Interviewer: An arginine stands out at this site, on a target strand just past an acidic loop. The target is a dinitrogenase iron-molybdenum cofactor biosynthesis domain-containing protein from Eubacteriales, possibly one domain of it, and the binder is an antibody Fv.

The target sequence: MRIAVPSHNGDIYKSCANSRQFMIFEVEDERVVSIEKRYSFIKKPEAVADLLYEYNVSVLICNDIGSRTRKAIRDHHIELIPGVIGEVNDAVIRYLSGERIGVPEYMYTCFNDEN

The starting binder: VH: EVQLQESGPGLVKPGGSLSLSCAASGFSLSNFIMSWVRQTPERGLEWVAYIIAKSGKTYAPSTVKGRFTVSRDNAKNTLYLQMNSLTSEDTAVYYCAASKNMFVNYYDYWGQGTLVTVSS VL: DIQMTQSPASLSASVGDRVTITCRASENVNLLYAWYQQKPGKSPKLLVYNLDSLAEGVPSRFSGSGSGTDFSLTISSLQPEDFATYYCQHSEGDTITFGSGTKLEIK

Predicted structure:
């Protein structure tokens, strides 16, 4: 499976739709077999979901996510873990360990897509 | 405190077999990626085998696959390497190593190494 | 399989120097790079993981970097205790590959 995290200098970027970079973790047999950086120049929130789908991403870990971006992610059947802050590597490891991370209320919160 | 201690040195004739062990303390080895890495002056460091934390699935390079088997005993907190059909190319110092991160093959902890000599 | 070329094989430098050790992959690879230090008679010690993350307790004079096929370890101000052999490691899929080593001698 592949896990994507909007990132800046190794930290989770605040706004998913405005992130210029995603770190993509490829996981096989409960280990990380690849880490890549992919750059994004996307202007529309829903295009983030299309980009992640093309990369075979099944999980998105992020902080703030607007309602349009959130809908597009769910429409692609990508698991969404919103409201996560801190280092990208730490967040991925905690997720893989089975820890509940993020803020579930972000699945329903009305953020504008500029965040 | 994490500690890894390999079994003592071994001398084996070509075609022979040897089993190495590595006793772990300060952690449960079932929560870590456990690995054997060998070293010679000529070839440097070479991975030999590893076992992943939860499933216990094992991996080895083609140079030793089918001859070397890594296993673990979680009750004894011990890692093993069974080496068969040994040749002089297998002469090396063998390290037990562990990854602090159960998902990534970076070895934070190393034993002191044990010499295996394969000669006539 | 990906071939790893580590250079230089040996290096002499003075205390206070900036030194750079390089590993080159035969093709573009992911960011799963690590660097190890090994002093004579001792086991390897992890310095850098995930390309540019310092392991716990490693002095800030050490740094990792790279892109494409070229990956480097830099020591910004060489200290007498940095006399050692340095190895890179790369992981891809099931496979772990080590560089051939760089022996660093301090004059």
């Amino acid at each position: 499976m592949r896990i994507a995290v909007p990132s800046h200098n190794g930290d989770i970027y605040k706004s998913c739709a405005n992130s210029r970079q995603f770190m993509i973790f490829e996981v096989e047999d409960e280990r990380v077999v690849s880490i890549e950086k992919r750059y994004s120049f996307i202007k529309k929130p829903e295009a983030v979901a299309d980009l992640l789908y093309e990369y075979n991403v099944s999980v998105l870990i992020c902080n703030d996510i607007g309602s349009r971006t959130r809908k597009a992610i769910r429409d692609h059947h990508i698991e969404l873990i919103p409201g996560v802050i801190g280092e990208v590597n730490d967040a991925v490891i905690r997720y893989l360990s089975g820890e509940r991370i993020g803020v579930p209320e972000y699945m329903y919160t009305c953020f504008n897509d500029e965040n | 405190e994490v500690q890894l201690q390999e079994s003592g040195p071994g001398l084996v004739k070509p075609g022979g077999s040897l089993s190495l062990s590595c006793a772990a303390s300060g952690f449960s080895l079932s929560n870590f990626i456990m690995s054997w890495v060998r070293q010679t002056p000529e070839r440097g460091l070479e991975w030999v085998a590893y076992i992943i934390a939860k499933s216990g699935k094992t991996y080895a390079p083609s140079t030793v696959k089918g001859r070397f088997t890594v296993s673990r005993d979680n009750a004894k907190n011990t890692l093993y390497l069974q080496m068969n059909s040994l040749t002089s190319e297998d002469t090396a110092v063998y390290y037990c190593a562990a990854s602090k991160n159960m998902f990534v093959n970076y070895y934070d902890y190393w034993g002191q190494g044990t010499l295996v000599t394969v000669s006539s | 399989d990906i071939q790893m070329t580590q250079s230089p094989a040996s290096l002499s430098a003075s205390v206070g120097d900036r030194v750079t050790i390089t590993c080159r992959a035969s093709e573009n690879v992911n960011l799963l790079y690590a660097w190890y230090q090994q002093k004579p008679g001792k086991s390897p010690k992890l310095l850098v993981y995930n390309l540019d993350s310092l392991a716990e307790g490693v002095p800030s004079r050490f740094s990792g970097s790279g892109s494409g096929t070229d990956f480097s370890l830099t020591i910004s101000s060489l200290q007498p205790e940095d006399f050692a052999t340095y190895y890179c490691q790369h992981s891809e899929g099931d496979t772990i590959t080590f560089g051939s080593g760089t022996k660093l001698e301090i004059k």

How do they meet?

Designer: That arginine, Arg31, contacts both antibody chains. The light chain follows the strand to Ile35, while CDR-H3 reaches a helix bearing Ile93, Leu96 and Ser97. H: and L: mark heavy and light residues, numbered sequentially along each chain; unprefixed residues are the target's. Every structure and outcome here is computed, with nothing measured in a lab.

Interviewer: Does L:Asn30Gln, in CDR-L1, gain or lose affinity compared with the parent, our best design so far?

Designer: It loses predicted affinity. L:Asn30 rests against Ser34. Glutamine keeps the amide but adds a methylene, possibly too much length here, though the mutant cannot be placed reliably enough to tell.

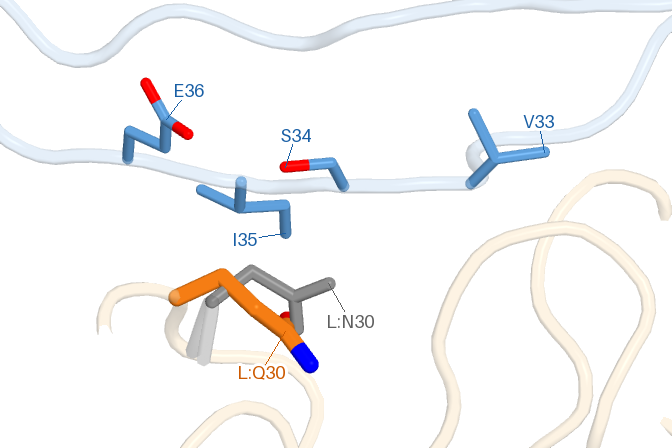
L:Asn30Gln near Val33, Ser34, Ile35 and Glu36, with the old side chain gray, the new one orange and target residues blue. Here and below, any dashes link polar atoms that lie close in one sampled model; only those that persist from model to model count as bonds in the text.

Interviewer: How would H:Ile52His, in CDR-H2, change the interaction?

Designer: It would weaken it, by prediction. The isoleucine lies against Arg31. A polar ring may replace that aliphatic surface poorly, but the histidine's own contacts are uncertain.

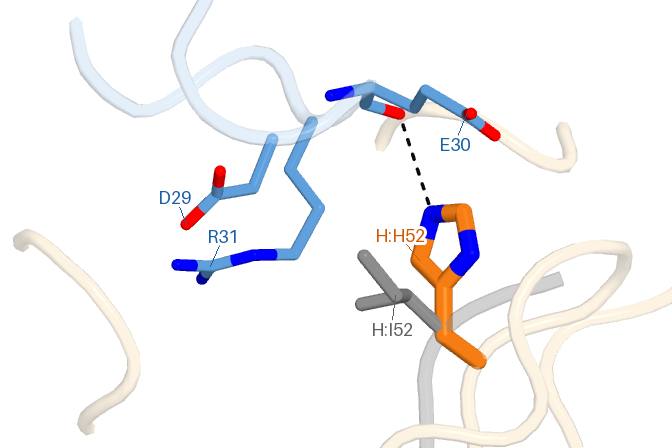
H:Ile52His beside target Asp29, Glu30 and Arg31.

Interviewer: Could L:Leu32Trp cost the binder some grip?

Designer: Yes, the modelled grip loosens. This CDR-L1 leucine nestles along Val32, Val33, Ser34 and Ile35. No dependable arrangement emerges with tryptophan, so I can only infer that the indole is too bulky.

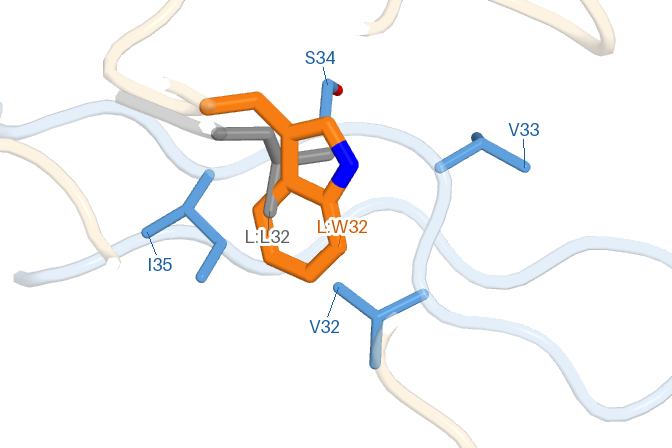
L:Leu32Trp along target Val32 through Ile35.

Interviewer: Does H:Lys57Arg, in CDR-H2, bind more tightly than the parent?

Designer: No, predicted binding is weaker. The lysine forms a salt bridge with Asp29. Arginine retains the charge in a broader, flatter group, yet its complex is uncertain, and contacts don't explain the loss.

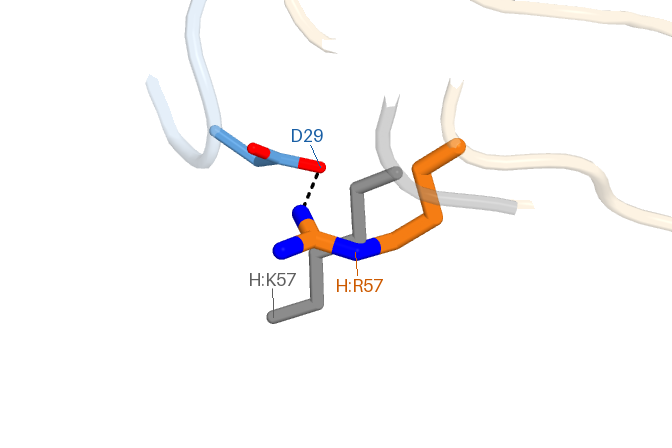
H:Lys57Arg with target Asp29.

Interviewer: Does H:Lys54Tyr/H:Lys57Asn tend to improve or spoil binding?

Designer: It tends to spoil computed binding. The lysines meet Glu30 and Asp29, respectively, and the mutant has no convincing placement. Removing positive charge beside an acidic loop could hurt, but neither mutation can be blamed separately.

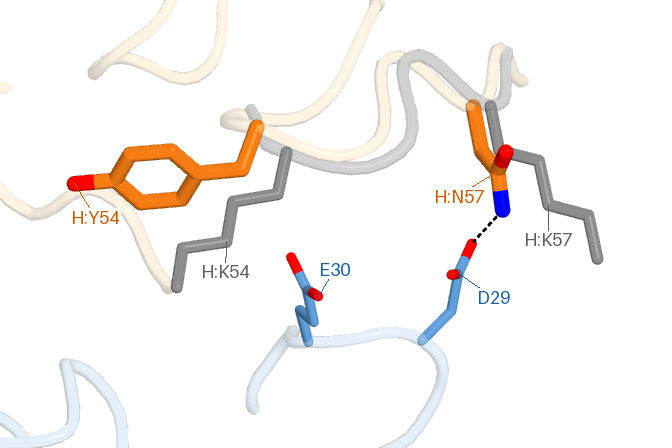
H:Lys54Tyr/H:Lys57Asn beside target Asp29 and Glu30.

Interviewer: Does L:Leu31Tyr gain or lose affinity?

Designer: It is predicted to lose affinity. This CDR-L1 leucine touches Ile35 and Lys37 and shares a backbone hydrogen bond with Ile35. A rigid aromatic ring may fit less well, although where it would sit is unresolved.

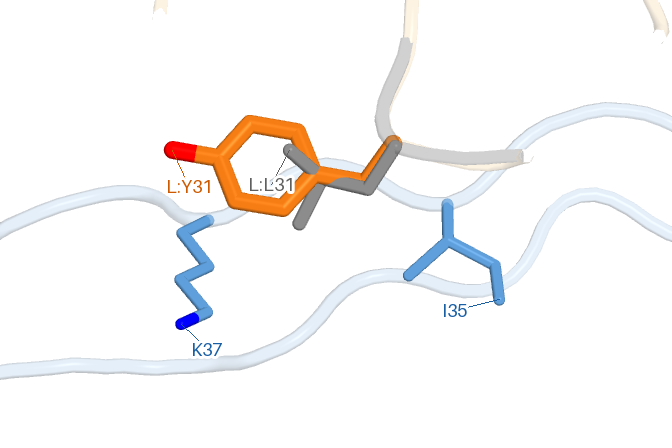
L:Leu31Tyr near target Ile35 and Lys37.

Interviewer: What would H:Phe103Lys, in CDR-H3, do to the interaction?

Designer: It would be expected to weaken it. The phenylalanine contacts Glu30, Ile93, Leu96 and Ser97, while its backbone pairs with Val32. The mutant's geometry is unreliable, but a charged amine probably suits this largely nonpolar patch poorly.

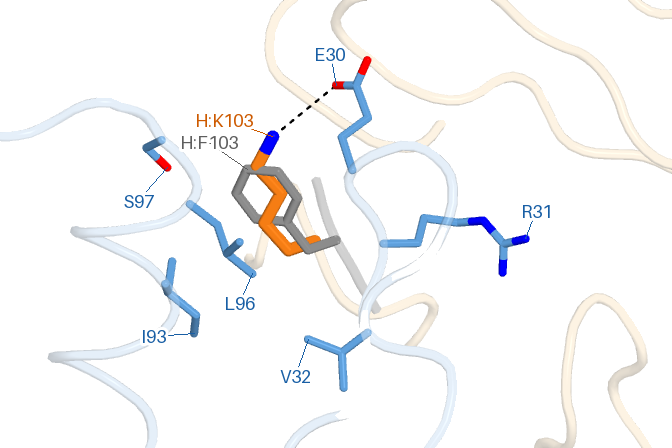
H:Phe103Lys among target Glu30, Val32, Ile93, Leu96 and Ser97.

Interviewer: Could L:Gly93Arg, in CDR-L3, loosen the grip?

Designer: No, the predicted grip tightens. Glycine offers only backbone hydrogen bonds, to Arg31 and Val33. Arginine keeps them, leans on Val33 and forms salt bridges with Glu26 and Glu28. Reaching those acids without disturbing the backbone bonds probably explains the gain. This mutant replaces the starting design as parent.

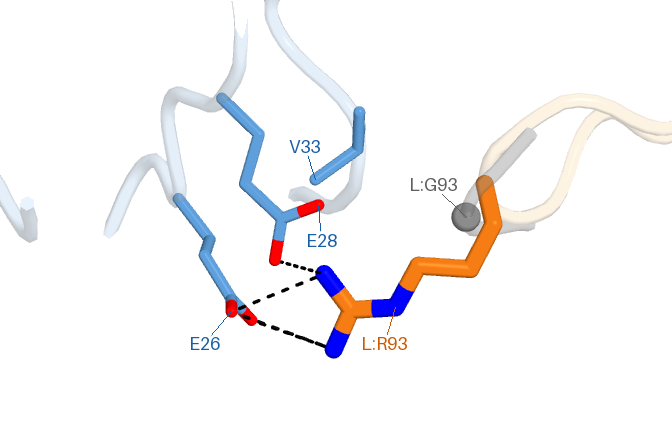
L:Gly93Arg with target Glu26, Glu28 and Val33.

Interviewer: Does H:Phe103Trp bind more tightly than this parent?

Designer: No, modelled binding is essentially unchanged. The backbone bond to Val32 and the Leu96 contact survive, while the larger ring trades Ser97 for Val27 and Glu30. Elsewhere, L:Asn50 loses its hydrogen bond to Asn89 and settles against Ile35. These exchanges seem to balance, and phenylalanine stays.

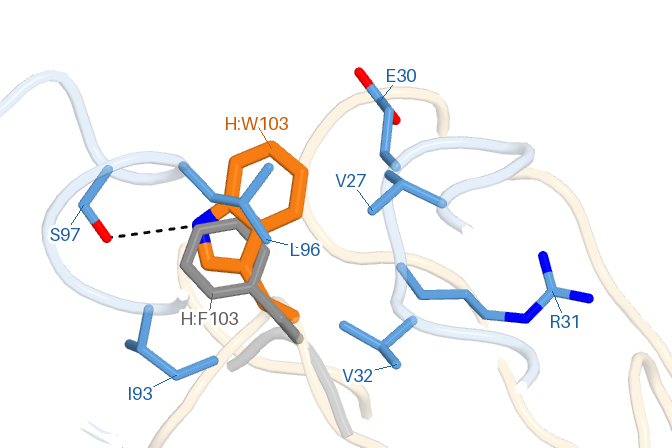
H:Phe103Trp among target Val27, Glu30, Val32, Leu96 and Ser97.

Interviewer: With L:Arg93 in place, does L:Asn30Gln improve or spoil binding?

Designer: It tends to spoil it in the prediction. Asparagine still touches Ser34, and glutamine again leaves the docking in doubt. The added salt bridges apparently don't make the longer amide acceptable.

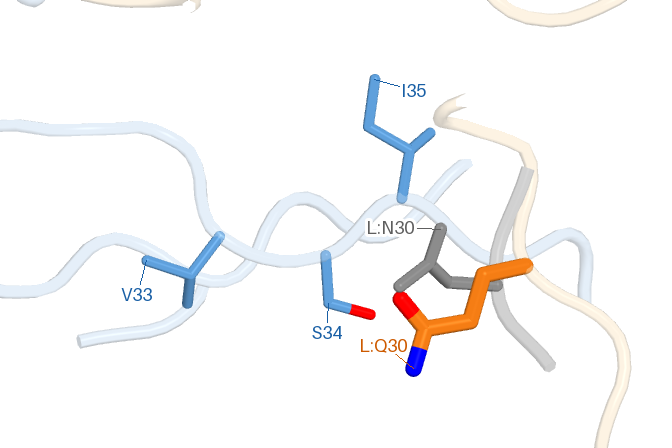
L:Asn30Gln beside target Val33, Ser34 and Ile35.

Interviewer: Is affinity gained or lost with H:Tyr59Glu, in CDR-H2?

Designer: Neither; computed affinity is conserved. Tyrosine lies against Arg31 and hydrogen-bonds to it, whereas glutamate, despite its complementary charge, finds no lasting target contact. H:Tyr50 and H:Asn105 pick up hydrogen bonds to Arg31, which may compensate. The parent keeps its tyrosine.

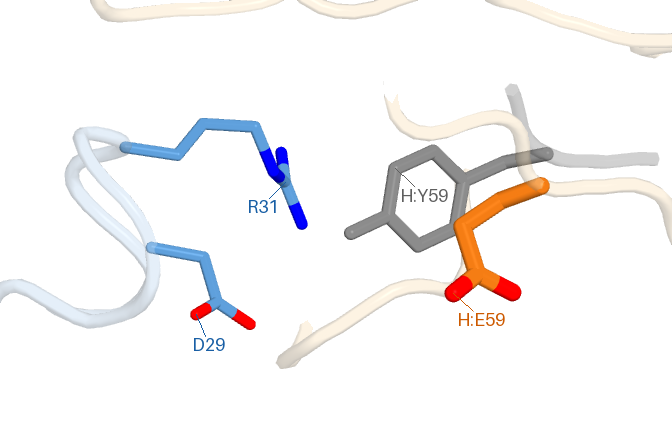
H:Tyr59Glu near target Asp29 and Arg31.

Interviewer: How would L:Asn30Ser/L:Glu92Gly change the interaction?

Designer: It would strengthen it greatly, according to the prediction. Where asparagine touches Ser34, the smaller serine meets Ile35 too, and L:Asn50 also gains contact with Ile35. In CDR-L3, position 92 only grazes Val33, before and after. Trimming both side chains may let the loops sit closer, and dropping a negative charge may help near an acidic target. The mutations share the credit, and both enter the parent.

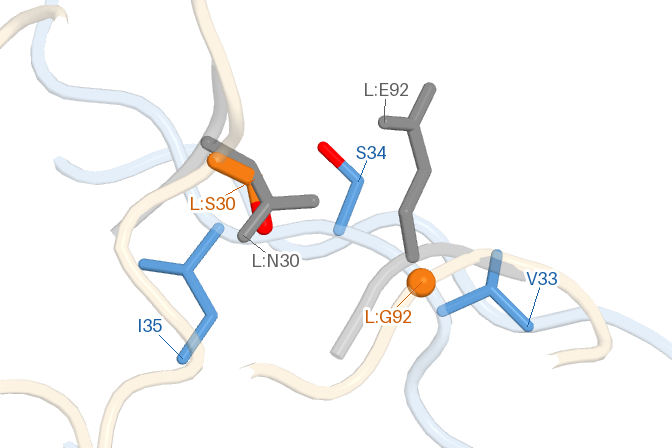
L:Asn30Ser/L:Glu92Gly along target Val33, Ser34 and Ile35.

Interviewer: Could L:Leu31Tyr cost this parent some grip?

Designer: Yes, the computed grip loosens. Tyrosine preserves the backbone bond to Ile35 and the packing against Ile35 and Lys37, but loses leucine's contact with Glu36. Since it fares worse in both backgrounds, leucine's shape seems the better match.

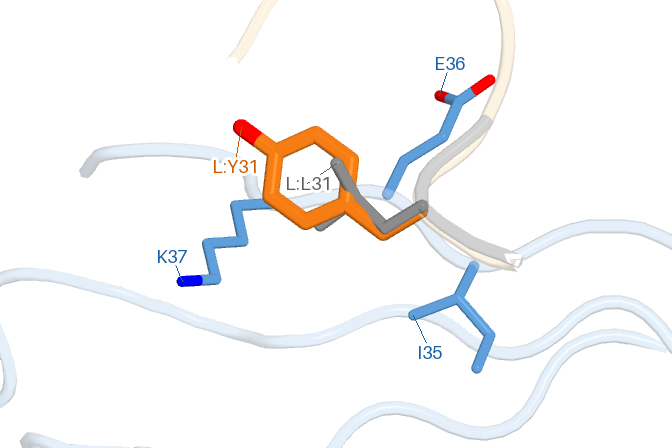
L:Leu31Tyr with target Ile35, Glu36 and Lys37.

Interviewer: Does H:Phe103Tyr/L:Ser30Asn bind more tightly?

Designer: No, binding is predicted to be weaker. Tyrosine keeps the Val32 backbone bond and the contacts with Ile93 and Leu96. It swaps packing against Ser97 for Glu30 and hydrogen-bonds to the backbone of Leu96 and Ser97. The restored asparagine keeps Ser34 and bonds to the Val33 backbone but gives up Ile35, while L:Asn50 loses its packing against Asn89. New hydrogen bonds may not repay the cost of taking polar groups out of water, though either mutation could be responsible. Neither is kept.

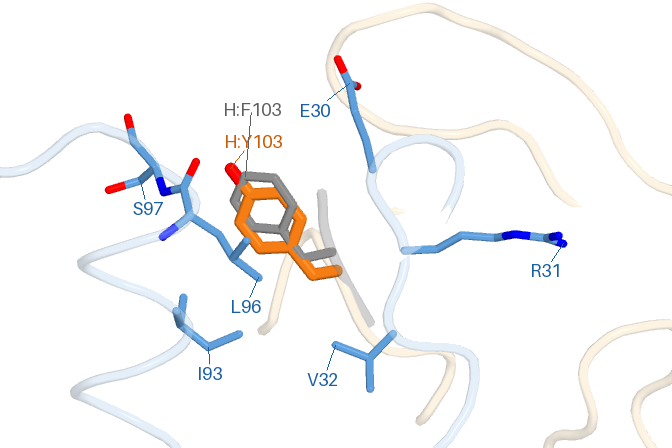
H:Phe103Tyr among target Glu30, Val32, Ile93, Leu96 and Ser97.

Interviewer: Does L:Gly92Leu tend to improve or spoil binding?

Designer: It tends to spoil modelled binding. Glycine skims Val33, and leucine, for all its bulk, only brushes Val33 and Ser34. Elsewhere, H:Lys54 gains a salt bridge with Glu30, but hydrogen bonds from H:Ser55 to Glu30 and H:Tyr59 to Asp29 disappear. L:Arg93 regains a backbone bond to Val33 yet approaches the like-charged Arg2. I infer that the extra bulk shifts the interface unfavorably, and glycine stays.

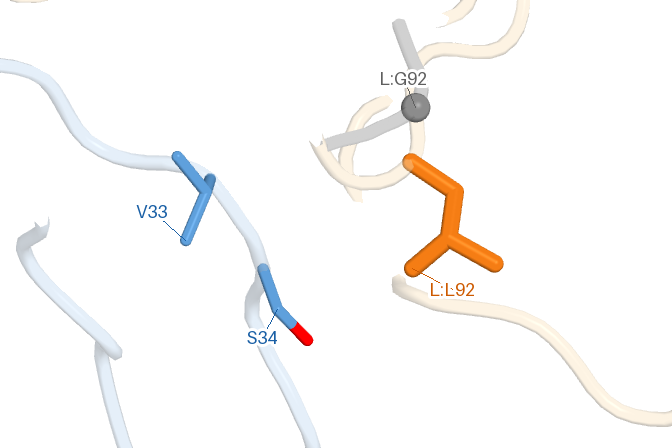
L:Gly92Leu near target Val33 and Ser34.

Interviewer: Does H:Val104Leu, in CDR-H3, gain or lose affinity?

Designer: It gains predicted affinity. Valine touches only Val32, while the longer leucine also reaches Ile93, spanning strand and helix. H:Ile52 gains contact with Asp29 as well. Covering more nonpolar surface is the likely benefit, and this mutant becomes the parent.

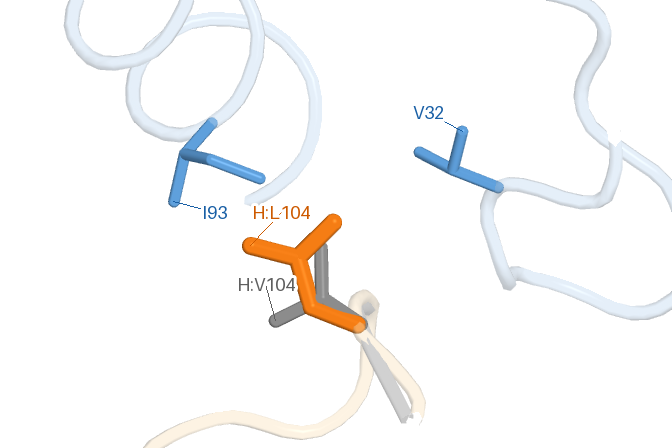
H:Val104Leu with target Val32 and Ile93.

Interviewer: How would H:Ile52Leu change the interaction?

Designer: It likely wouldn't change it, as modelled. Isoleucine rests against Asp29; leucine meets Arg31 instead, and H:Lys57 takes up contact with Asp29. Either aliphatic shape seems acceptable, so the parent stands.

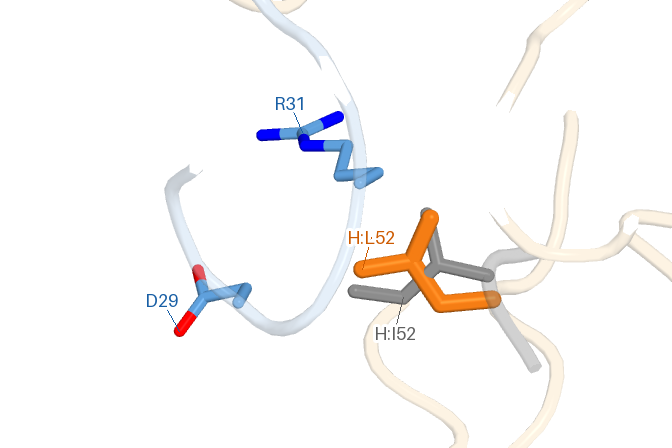
H:Ile52Leu beside target Asp29 and Arg31.

Interviewer: Which design comes out best overall?

Designer: The one carrying H:Val104Leu/L:Asn30Ser/L:Glu92Gly/L:Gly93Arg. It is predicted to bind far better than the start, with a confidently modelled interface.

Its sequence: VH: EVQLQESGPGLVKPGGSLSLSCAASGFSLSNFIMSWVRQTPERGLEWVAYIIAKSGKTYAPSTVKGRFTVSRDNAKNTLYLQMNSLTSEDTAVYYCAASKNMFLNYYDYWGQGTLVTVSS VL: DIQMTQSPASLSASVGDRVTITCRASENVSLLYAWYQQKPGKSPKLLVYNLDSLAEGVPSRFSGSGSGTDFSLTISSLQPEDFATYYCQHSGRDTITFGSGTKLEIK

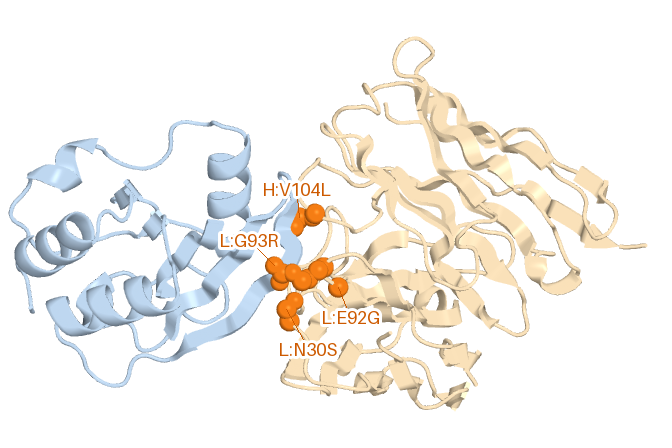
The final complex, with the target pale blue, the binder pale orange and side chains that differ from the start as orange spheres.

Interviewer: What does this target want from a binder?

Designer: The predictions favor a close fit along the strand from Arg31 to Ile35. L:Leu31 and L:Leu32 supply aliphatic packing, with a backbone bond from L:Leu31 to Ile35, and the small L:Ser30 and L:Gly92 are favored as a pair. Charge is matched by L:Arg93 reaching Glu26 and Glu28, and by L:Asp94 pairing with Arg31, though that aspartate is never varied. H:Tyr59 also holds Arg31 but appears replaceable.

Toward the helix, they favor an aromatic ring at H:103, phenylalanine or tryptophan, and leucine at H:104 to span Val32 and Ile93, while L:Asn50 and L:Ser53 hydrogen-bond to Asn89. They disfavor glutamine at L:30, tyrosine at L:31, tryptophan at L:32 and leucine at L:92, along with lysine at H:103, histidine at H:52, arginine at H:57 and replacing H:Lys54 and H:Lys57 together. In these predictions, a larger side chain earns its place where it reaches a complementary partner while preserving the existing contacts.